# A helical minibinder on a bacterial acyl carrier protein

The binder covered a largely helical face of a bacterial acyl carrier protein, where isoleucine and phenylalanine side chains lay among acidic residues and arginines. All structures and binding outcomes described here were computed predictions, not experimental measurements.

Target sequence: MGEAGREVGGGGLLHEHGGPSGSVGMGGREMRTAEELKELVRQAVGETLRKKDAVLDQQRLGADLGAESIDRIDLTFRLEEAVGKALEDKILFTEPDPTVAELAERLGRMLEKKE

Starting binder: NRERDDEILEIIKGLFEKVRKLIKKLNKKDDDTFEEIILTAESILEELEKLIAGVDPEERERFLRFFNRLKARFEKVLKRIRRRRRRQ

Predicted structure:
Amino acid sequence: MGEAGREVGGGGLLHEHGGPSGSVGMGGREMRTAEELKELVRQAVGETLRKKDAVLDQQRLGADLGAESIDRIDLTFRLEEAVGKALEDKILFTEPDPTVAELAERLGRMLEKKE
Amino acid sequence: NRERDDEILEIIKGLFEKVRKLIKKLNKKDDDTFEEIILTAESILEELEKLIAGVDPEERERFLRFFNRLKARFEKVLKRIRRRRRRQ
């Protein structure tokens, strides 16, 4: 009944135990380089908005890429899945309409803040 | 037809945002209200699925992908809550 077409959940959130130290960046990993964040956002934006060509860092999500409010919400959840943390769409999409690079910077700041 | 489609899309957007907020509330450890929040989120997800079925095929796939991500996120939160309850 409610199980037809149900996707199996990937276990991205189960590894928040805090503080595994060492050379491994898996499981409690909360850090990405700025370039990794830009690449993640470019890919997520391209998939969300169905772009065939590479998304550029200077493109604005609304004005240049055509993102609508549902796309911003979808993108926020897509990014949450990728980074394993809850995100706030209000912070990611603070006016004015952000560029891809600005969105990646905001994402990085949210991942560094503990509040 | 087009006016109706625009109204349905606006309702769908609102329901997506509402479910997202409910999922965030489940992360705040408010045990007494979790059951009500869970039931509300489940009801909205069922309504979303029905409304999305009525959207144009090209847009429907975008909404279904988001719906499936939202549902998967919700299920992960439910698993975390169930594990916490077992510890008690």

Helices 1 and 3 of the binder met the target's Ile70, Ile73 and Phe77, along with the surrounding Glu68, Asp71, Asp74, Glu80 and Asp89. Each variant introduced substitutions into the incumbent, the best binder up to that point, and was compared with it.

## Around the target's Ile70 and Phe77

The first variant combined R20Y and R69K. Arg20 in helix 1 had lain against the target's Thr76 and Phe77, with salt bridges to Glu80 and Asp89, while Arg69 in helix 3 paired with Asp74 close to the target's Arg78. The calculation favored the pair, which became the incumbent. In a shifted pose, Tyr20 rested on the target's Ile73 and Phe77 and hydrogen-bonded to Asp89, and Lys69 kept the Asp74 bridge. A ring may have suited this hydrophobic patch, though neither substitution was tested alone.

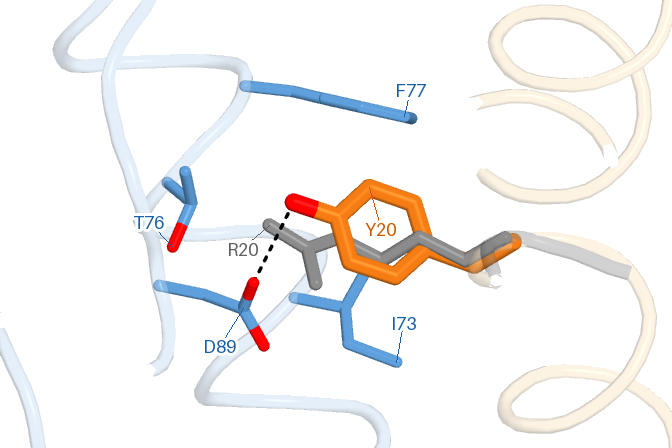
R20Y near Ile73, Thr76, Phe77 and Asp89, with the old binder overlaid on the new pose, the old side chain gray, the new one orange and target residues blue. Here and below, any dashes link polar atoms that lie close in one sampled model; the discussion ignores those that don't recur across predictions.

F16W and R62T altered Phe16, a helix 1 contact with the target's Ile70, and Arg62, the helix 3 partner of Asp71. Predicted binding was much weaker. No reliable pose emerged, so crowding by tryptophan and loss of the salt bridge both remained possible causes.

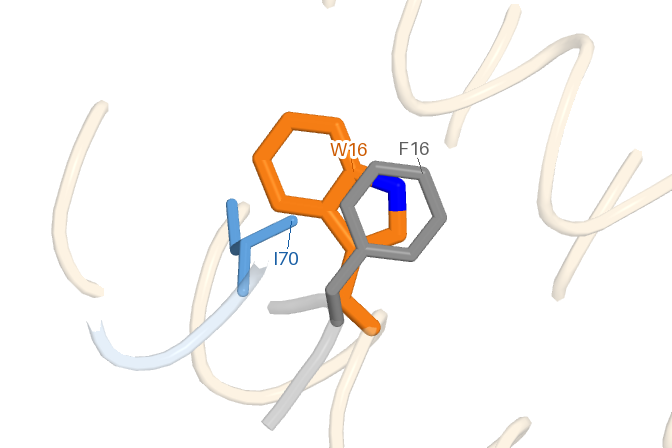
F16W beside the target's Ile70.

R73G removed a helix 3 side chain that touched the target's Phe77 and paired with Glu80. It was predicted to be deleterious. Glycine made no lasting contact, and its flexibility may also have loosened the helix.

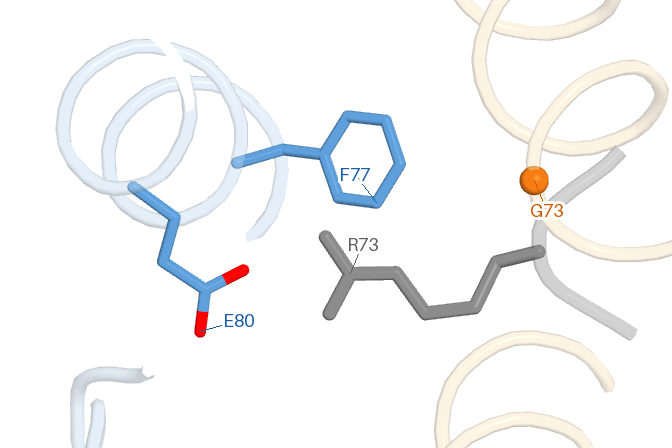
R73G with the target's Phe77 and Glu80.

F66V shrank a helix 3 residue that had spanned the target's Ile70, Ile73, Asp74 and Phe77. This was predicted to stabilize the complex greatly, and it was carried forward. Valine reached only Ile70 and Asp74, while the binder's Glu17 gained contact with Ser69. Perhaps the ring had been too bulky for the helices to settle against the target, despite its wider contacts.

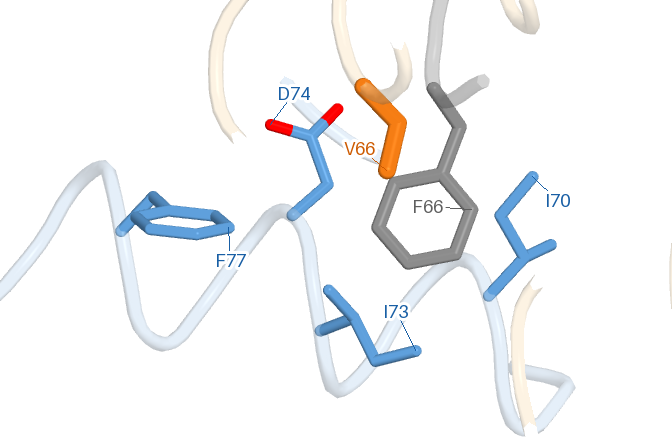
F66V among the target's Ile70, Ile73, Asp74 and Phe77.

F63N and L64N replaced neighbors in helix 3, of which Phe63 touched the target's Ile70 and Leu64 had no persistent target contact. The calculation strongly disfavored the variant and could not place it with confidence. Polar side chains here might have disrupted the Ile70 contact, the binder's own core, or both.

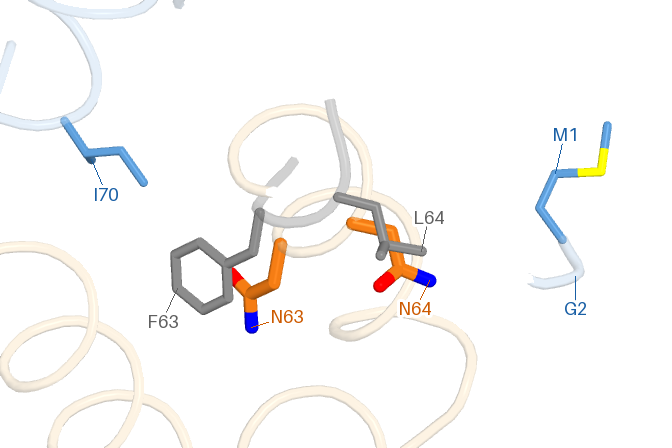
F63N and L64N overlaid on the earlier pose, with the target's Met1, Gly2 and Ile70.

## The Glu68 edge and the hydrophobic patch

K13Y changed a helix 1 lysine salt-bridged to the target's Glu68, and the accompanying E49Q lay off the interface in helix 2. Together they were predicted to be neutral, leaving the incumbent in place. Tyr13 lay against Glu68 and Ile70 and made a backbone hydrogen bond with Ser69, possibly offsetting the lost charge pair.

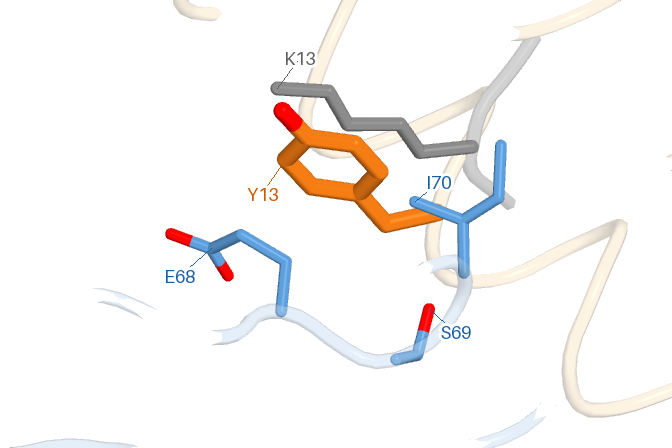
K13Y beside the target's Glu68, Ser69 and Ile70.

K13E reversed that same charge next to Glu68, while R73K altered the binder's contact with Phe77 and Glu80. Predicted binding was essentially unchanged, and neither was kept. Glu13 sat near the like-charged Glu68 but touched Ile70 and hydrogen-bonded to its backbone. Lys73 retained Phe77 without the Glu80 bridge, suggesting that neither original salt bridge was indispensable.

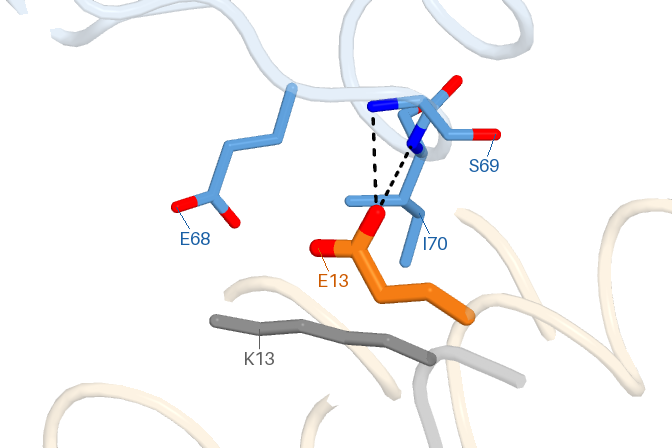
K13E with the target's Glu68, Ser69 and Ile70.

L70W and R73M changed two helix 3 residues resting on the target's Phe77, with Arg73 also bridging to Glu80. The combination was expected to hurt considerably. Trp70 spread over the target's Ile73, Asp74 and Phe77, and Met73 kept Phe77, but the binder's Val66 lost Asp74. Excess bulk was a plausible cause, although methionine's share was unknown.

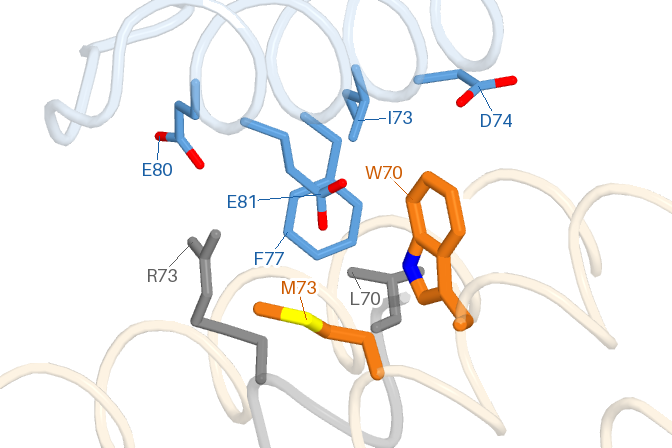
L70W and R73M facing the target's Ile73, Asp74, Phe77, Glu80 and Glu81.

K13Q and Y20F replaced the lysine paired with the target's Glu68 and the tyrosine that touched Ile73 and hydrogen-bonded to Asp89. Predicted binding was stronger, making this the incumbent. Gln13 hydrogen-bonded to Glu68 and to the backbone of Ser69 and Ile70, while Phe20 covered Ile73, Thr76, Phe77 and Asp89. The binder's Glu17 and Arg65 also gained salt bridges to Arg72 and Asp74, respectively. An amide, able to donate and accept hydrogen bonds, may have fitted this edge particularly well.

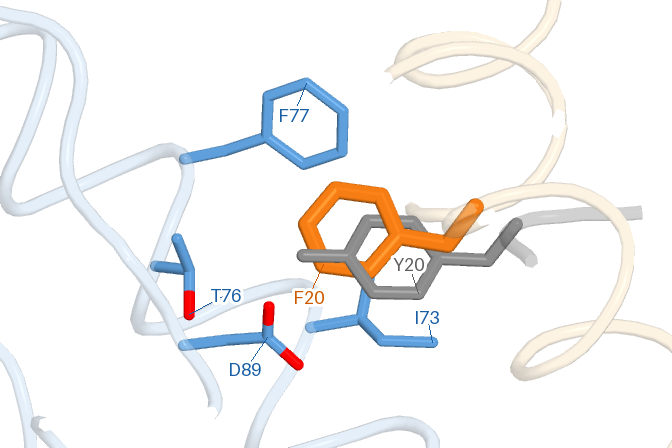
Y20F against the target's Ile73, Thr76, Phe77 and Asp89.

## Helix 3 beside Asp71 and Asp74

R62Y and R73I removed the binder arginines that paired with Glu68 and Asp71 at one end of the site and with Glu80, beside Phe77, at the other. They were predicted to destabilize the complex severely. The pose was too uncertain to interpret, though losing charge pairs at both ends might have contributed.

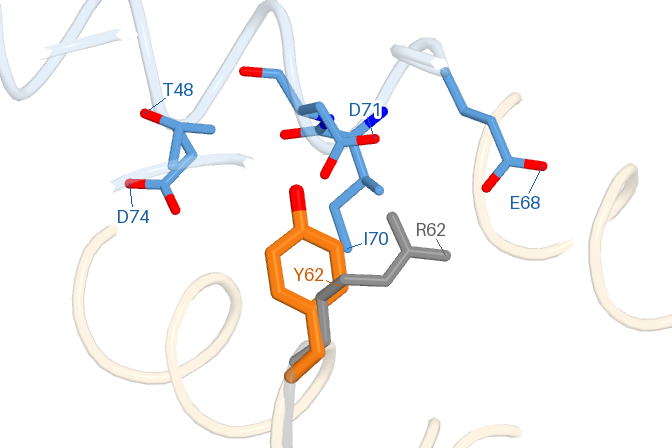
R62Y overlaid on the earlier pose, near the target's Thr48, Glu68, Ile70, Asp71 and Asp74.

R62V changed only the arginine bridging the target's Glu68 and Asp71. The calculation disfavored it. Valine merely grazed Arg50 and Ile70, and the binder's Glu17 lost its bridge to Arg72. A short hydrocarbon probably left the acidic groups without a partner.

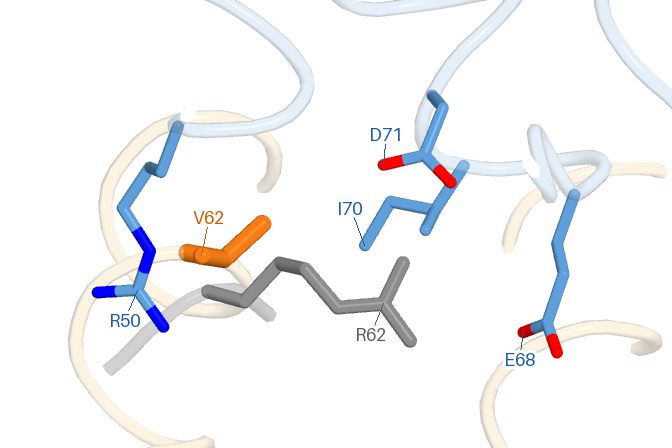
R62V with the target's Arg50, Glu68, Ile70 and Asp71.

R65Y replaced an arginine that paired with the target's Asp74 but sat close to the like-charged Arg50 and Arg78. Predicted binding fell sharply. Tyrosine touched Asp74 and hydrogen-bonded to Arg78, while the bridge from the binder's Glu61 to Arg50 disappeared. The lost salt bridges apparently outweighed any relief from repulsion.

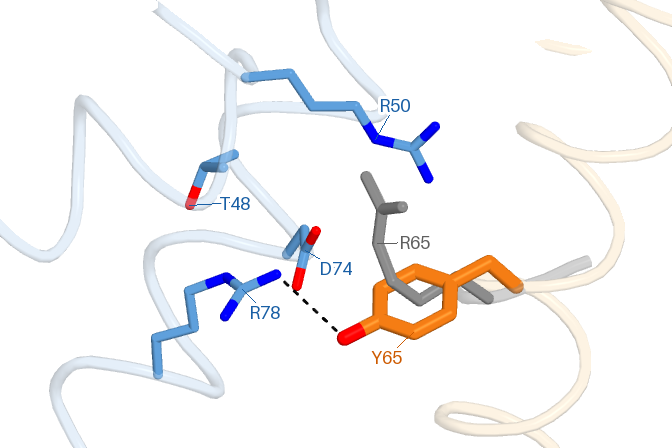
R65Y among the target's Thr48, Arg50, Asp74 and Arg78.

## Helix 1 near Asp89

F20Y restored the hydroxyl to the ring covering the target's Ile73, Thr76, Phe77 and Asp89. It was expected neither to help nor to hurt, and Phe20 stayed. Tyrosine held these contacts except Thr76. This suggested that the earlier gain from K13Q with Y20F owed more to the glutamine.

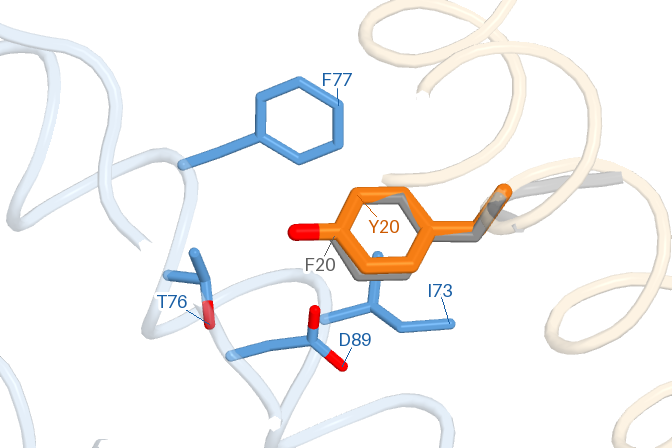
F20Y with the target's Ile73, Thr76, Phe77 and Asp89, the old binder overlaid on the new pose.

F20W put a larger ring on the same patch. This too was predicted to be neutral and was not adopted. Tryptophan kept phenylalanine's contacts and added a hydrogen bond to Asp89, so the site seemed indifferent to which of these aromatics it received.

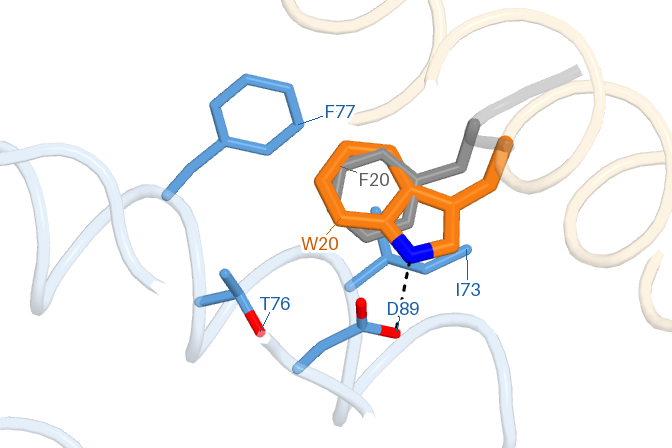
F20W against the target's Ile73, Thr76, Phe77 and Asp89.

I23E in helix 1 and T40A in helix 2 changed residues with no sustained target contact. The variant was predicted to be highly deleterious. Glu23 only brushed the target's Ala86, but the pose moved and the binder's Gln13 lost its hydrogen bonds to Glu68 and Ser69. Disturbed packing within the binder was a possible explanation.

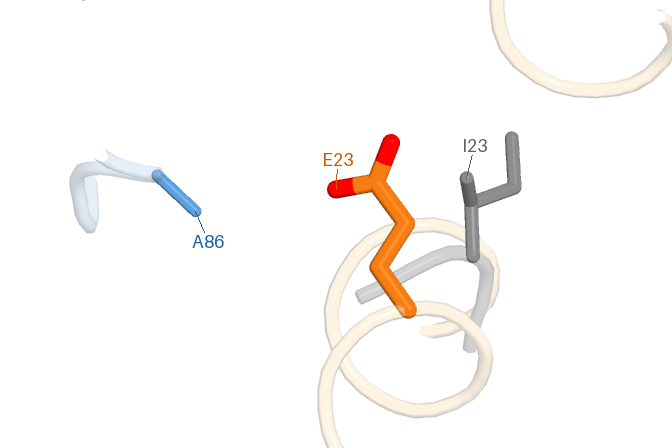
I23E near the target's Ala86, with the old binder overlaid on the new pose.

## The acidic ends of the site

K24P removed a helix 1 partner of the target's Asp89, and R62Q replaced the partner of Glu68 and Asp71. The calculation showed no clear preference, so the incumbent stood. Pro24 made no stable contact, whereas Gln62 touched Ile70 and hydrogen-bonded to Asp71 and Asp74. The binder's Lys69 switched from Asp74 to Glu81. A long polar side chain could perhaps stand in for Arg62.

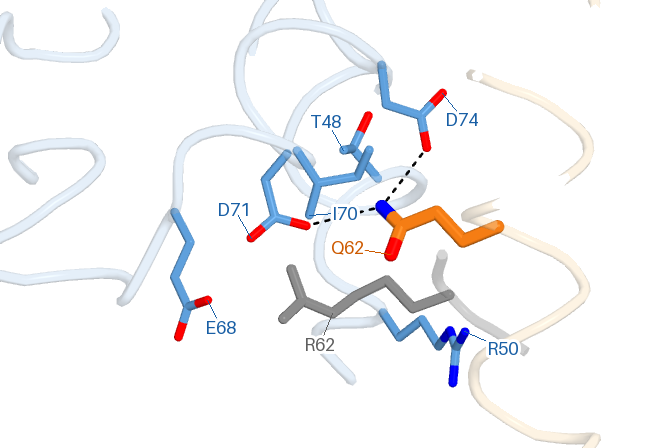
R62Q among the target's Thr48, Arg50, Glu68, Ile70, Asp71 and Asp74.

R62N shortened that partner of Glu68 and Asp71, while L70F enlarged the leucine lying on the target's Ile73 and Phe77. The pair was expected to hurt badly. Asn62 hydrogen-bonded only to Asp71, Phe70 kept leucine's contacts, and a shift in pose pulled the binder's Gln13 off Glu68. Either insufficient reach or added bulk could have been responsible.

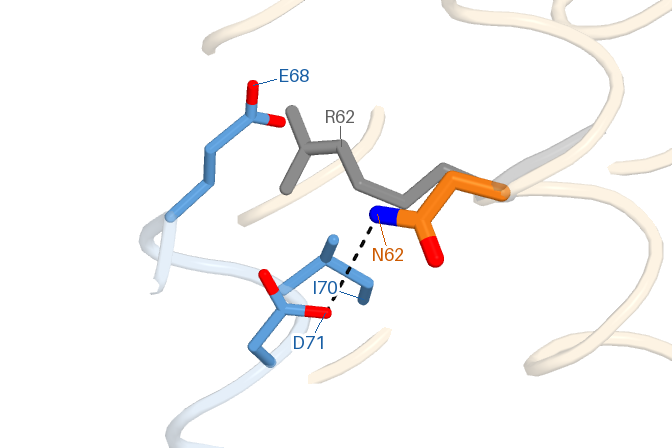
R62N with the target's Glu68, Ile70 and Asp71, the old binder overlaid on the new pose.

K24H changed only the lysine paired with the target's Asp89. Predicted binding was weaker. Histidine leaned on Glu88 instead, and the binder's Glu61 lost its bridge to Arg50. The contacts did not fully explain this, since the neutral proline variant had also lacked the Asp89 bridge.

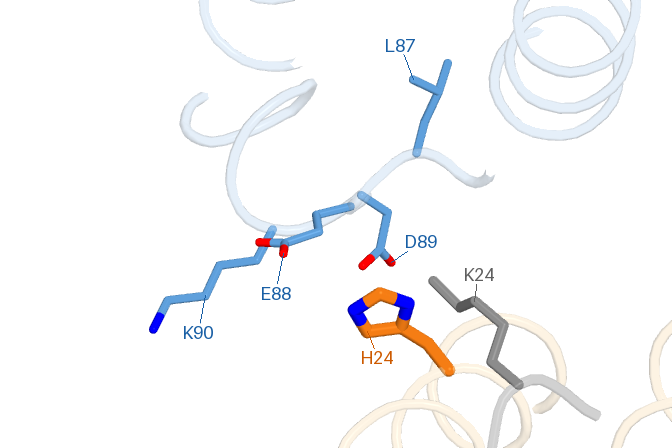
K24H beside the target's Leu87, Glu88, Asp89 and Lys90.

## The interface as a whole

The best design carried K13Q, R20F, F66V and R69K. Its interface was modelled with confidence, and its predicted binding was much stronger than that of the starting binder.

Final binder: NRERDDEILEIIQGLFEKVFKLIKKLNKKDDDTFEEIILTAESILEELEKLIAGVDPEERERFLRVFNKLKARFEKVLKRIRRRRRRQ

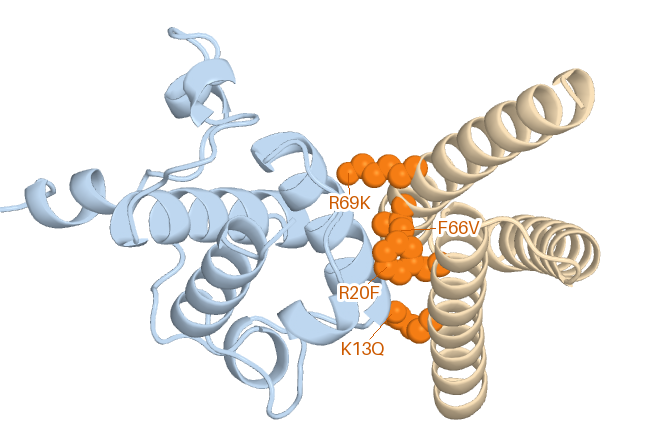
The final complex, with the target pale blue, the binder pale orange and side chains differing from the start as orange spheres.

The predictions favored hydrophobic cover of modest bulk over the target's Ile70, Ile73 and Phe77. Valine in place of phenylalanine at binder position 66 gave the clearest gain, and phenylalanine, tyrosine or tryptophan served equally at position 20. The binder's Phe16, Phe63 and Leu70 completed this surface, although they were only ever changed alongside other residues.

Around that center, the calculation preferred long polar side chains on the binder: Gln13 against Glu68 and the adjoining backbone, arginine or possibly glutamine at 62 facing Asp71, and Arg65 facing Asp74, where Lys69 also lay. Arginine, or possibly lysine, suited position 73 beside Phe77, and lysine was preferred to histidine at 24 near Asp89. Individually, the predictions argued against valine at 62, tyrosine at 65 and glycine at 73. From paired substitutions, they also counseled caution over larger rings at 16 or 70 and polar replacements for Ile23, Phe63 or Leu64.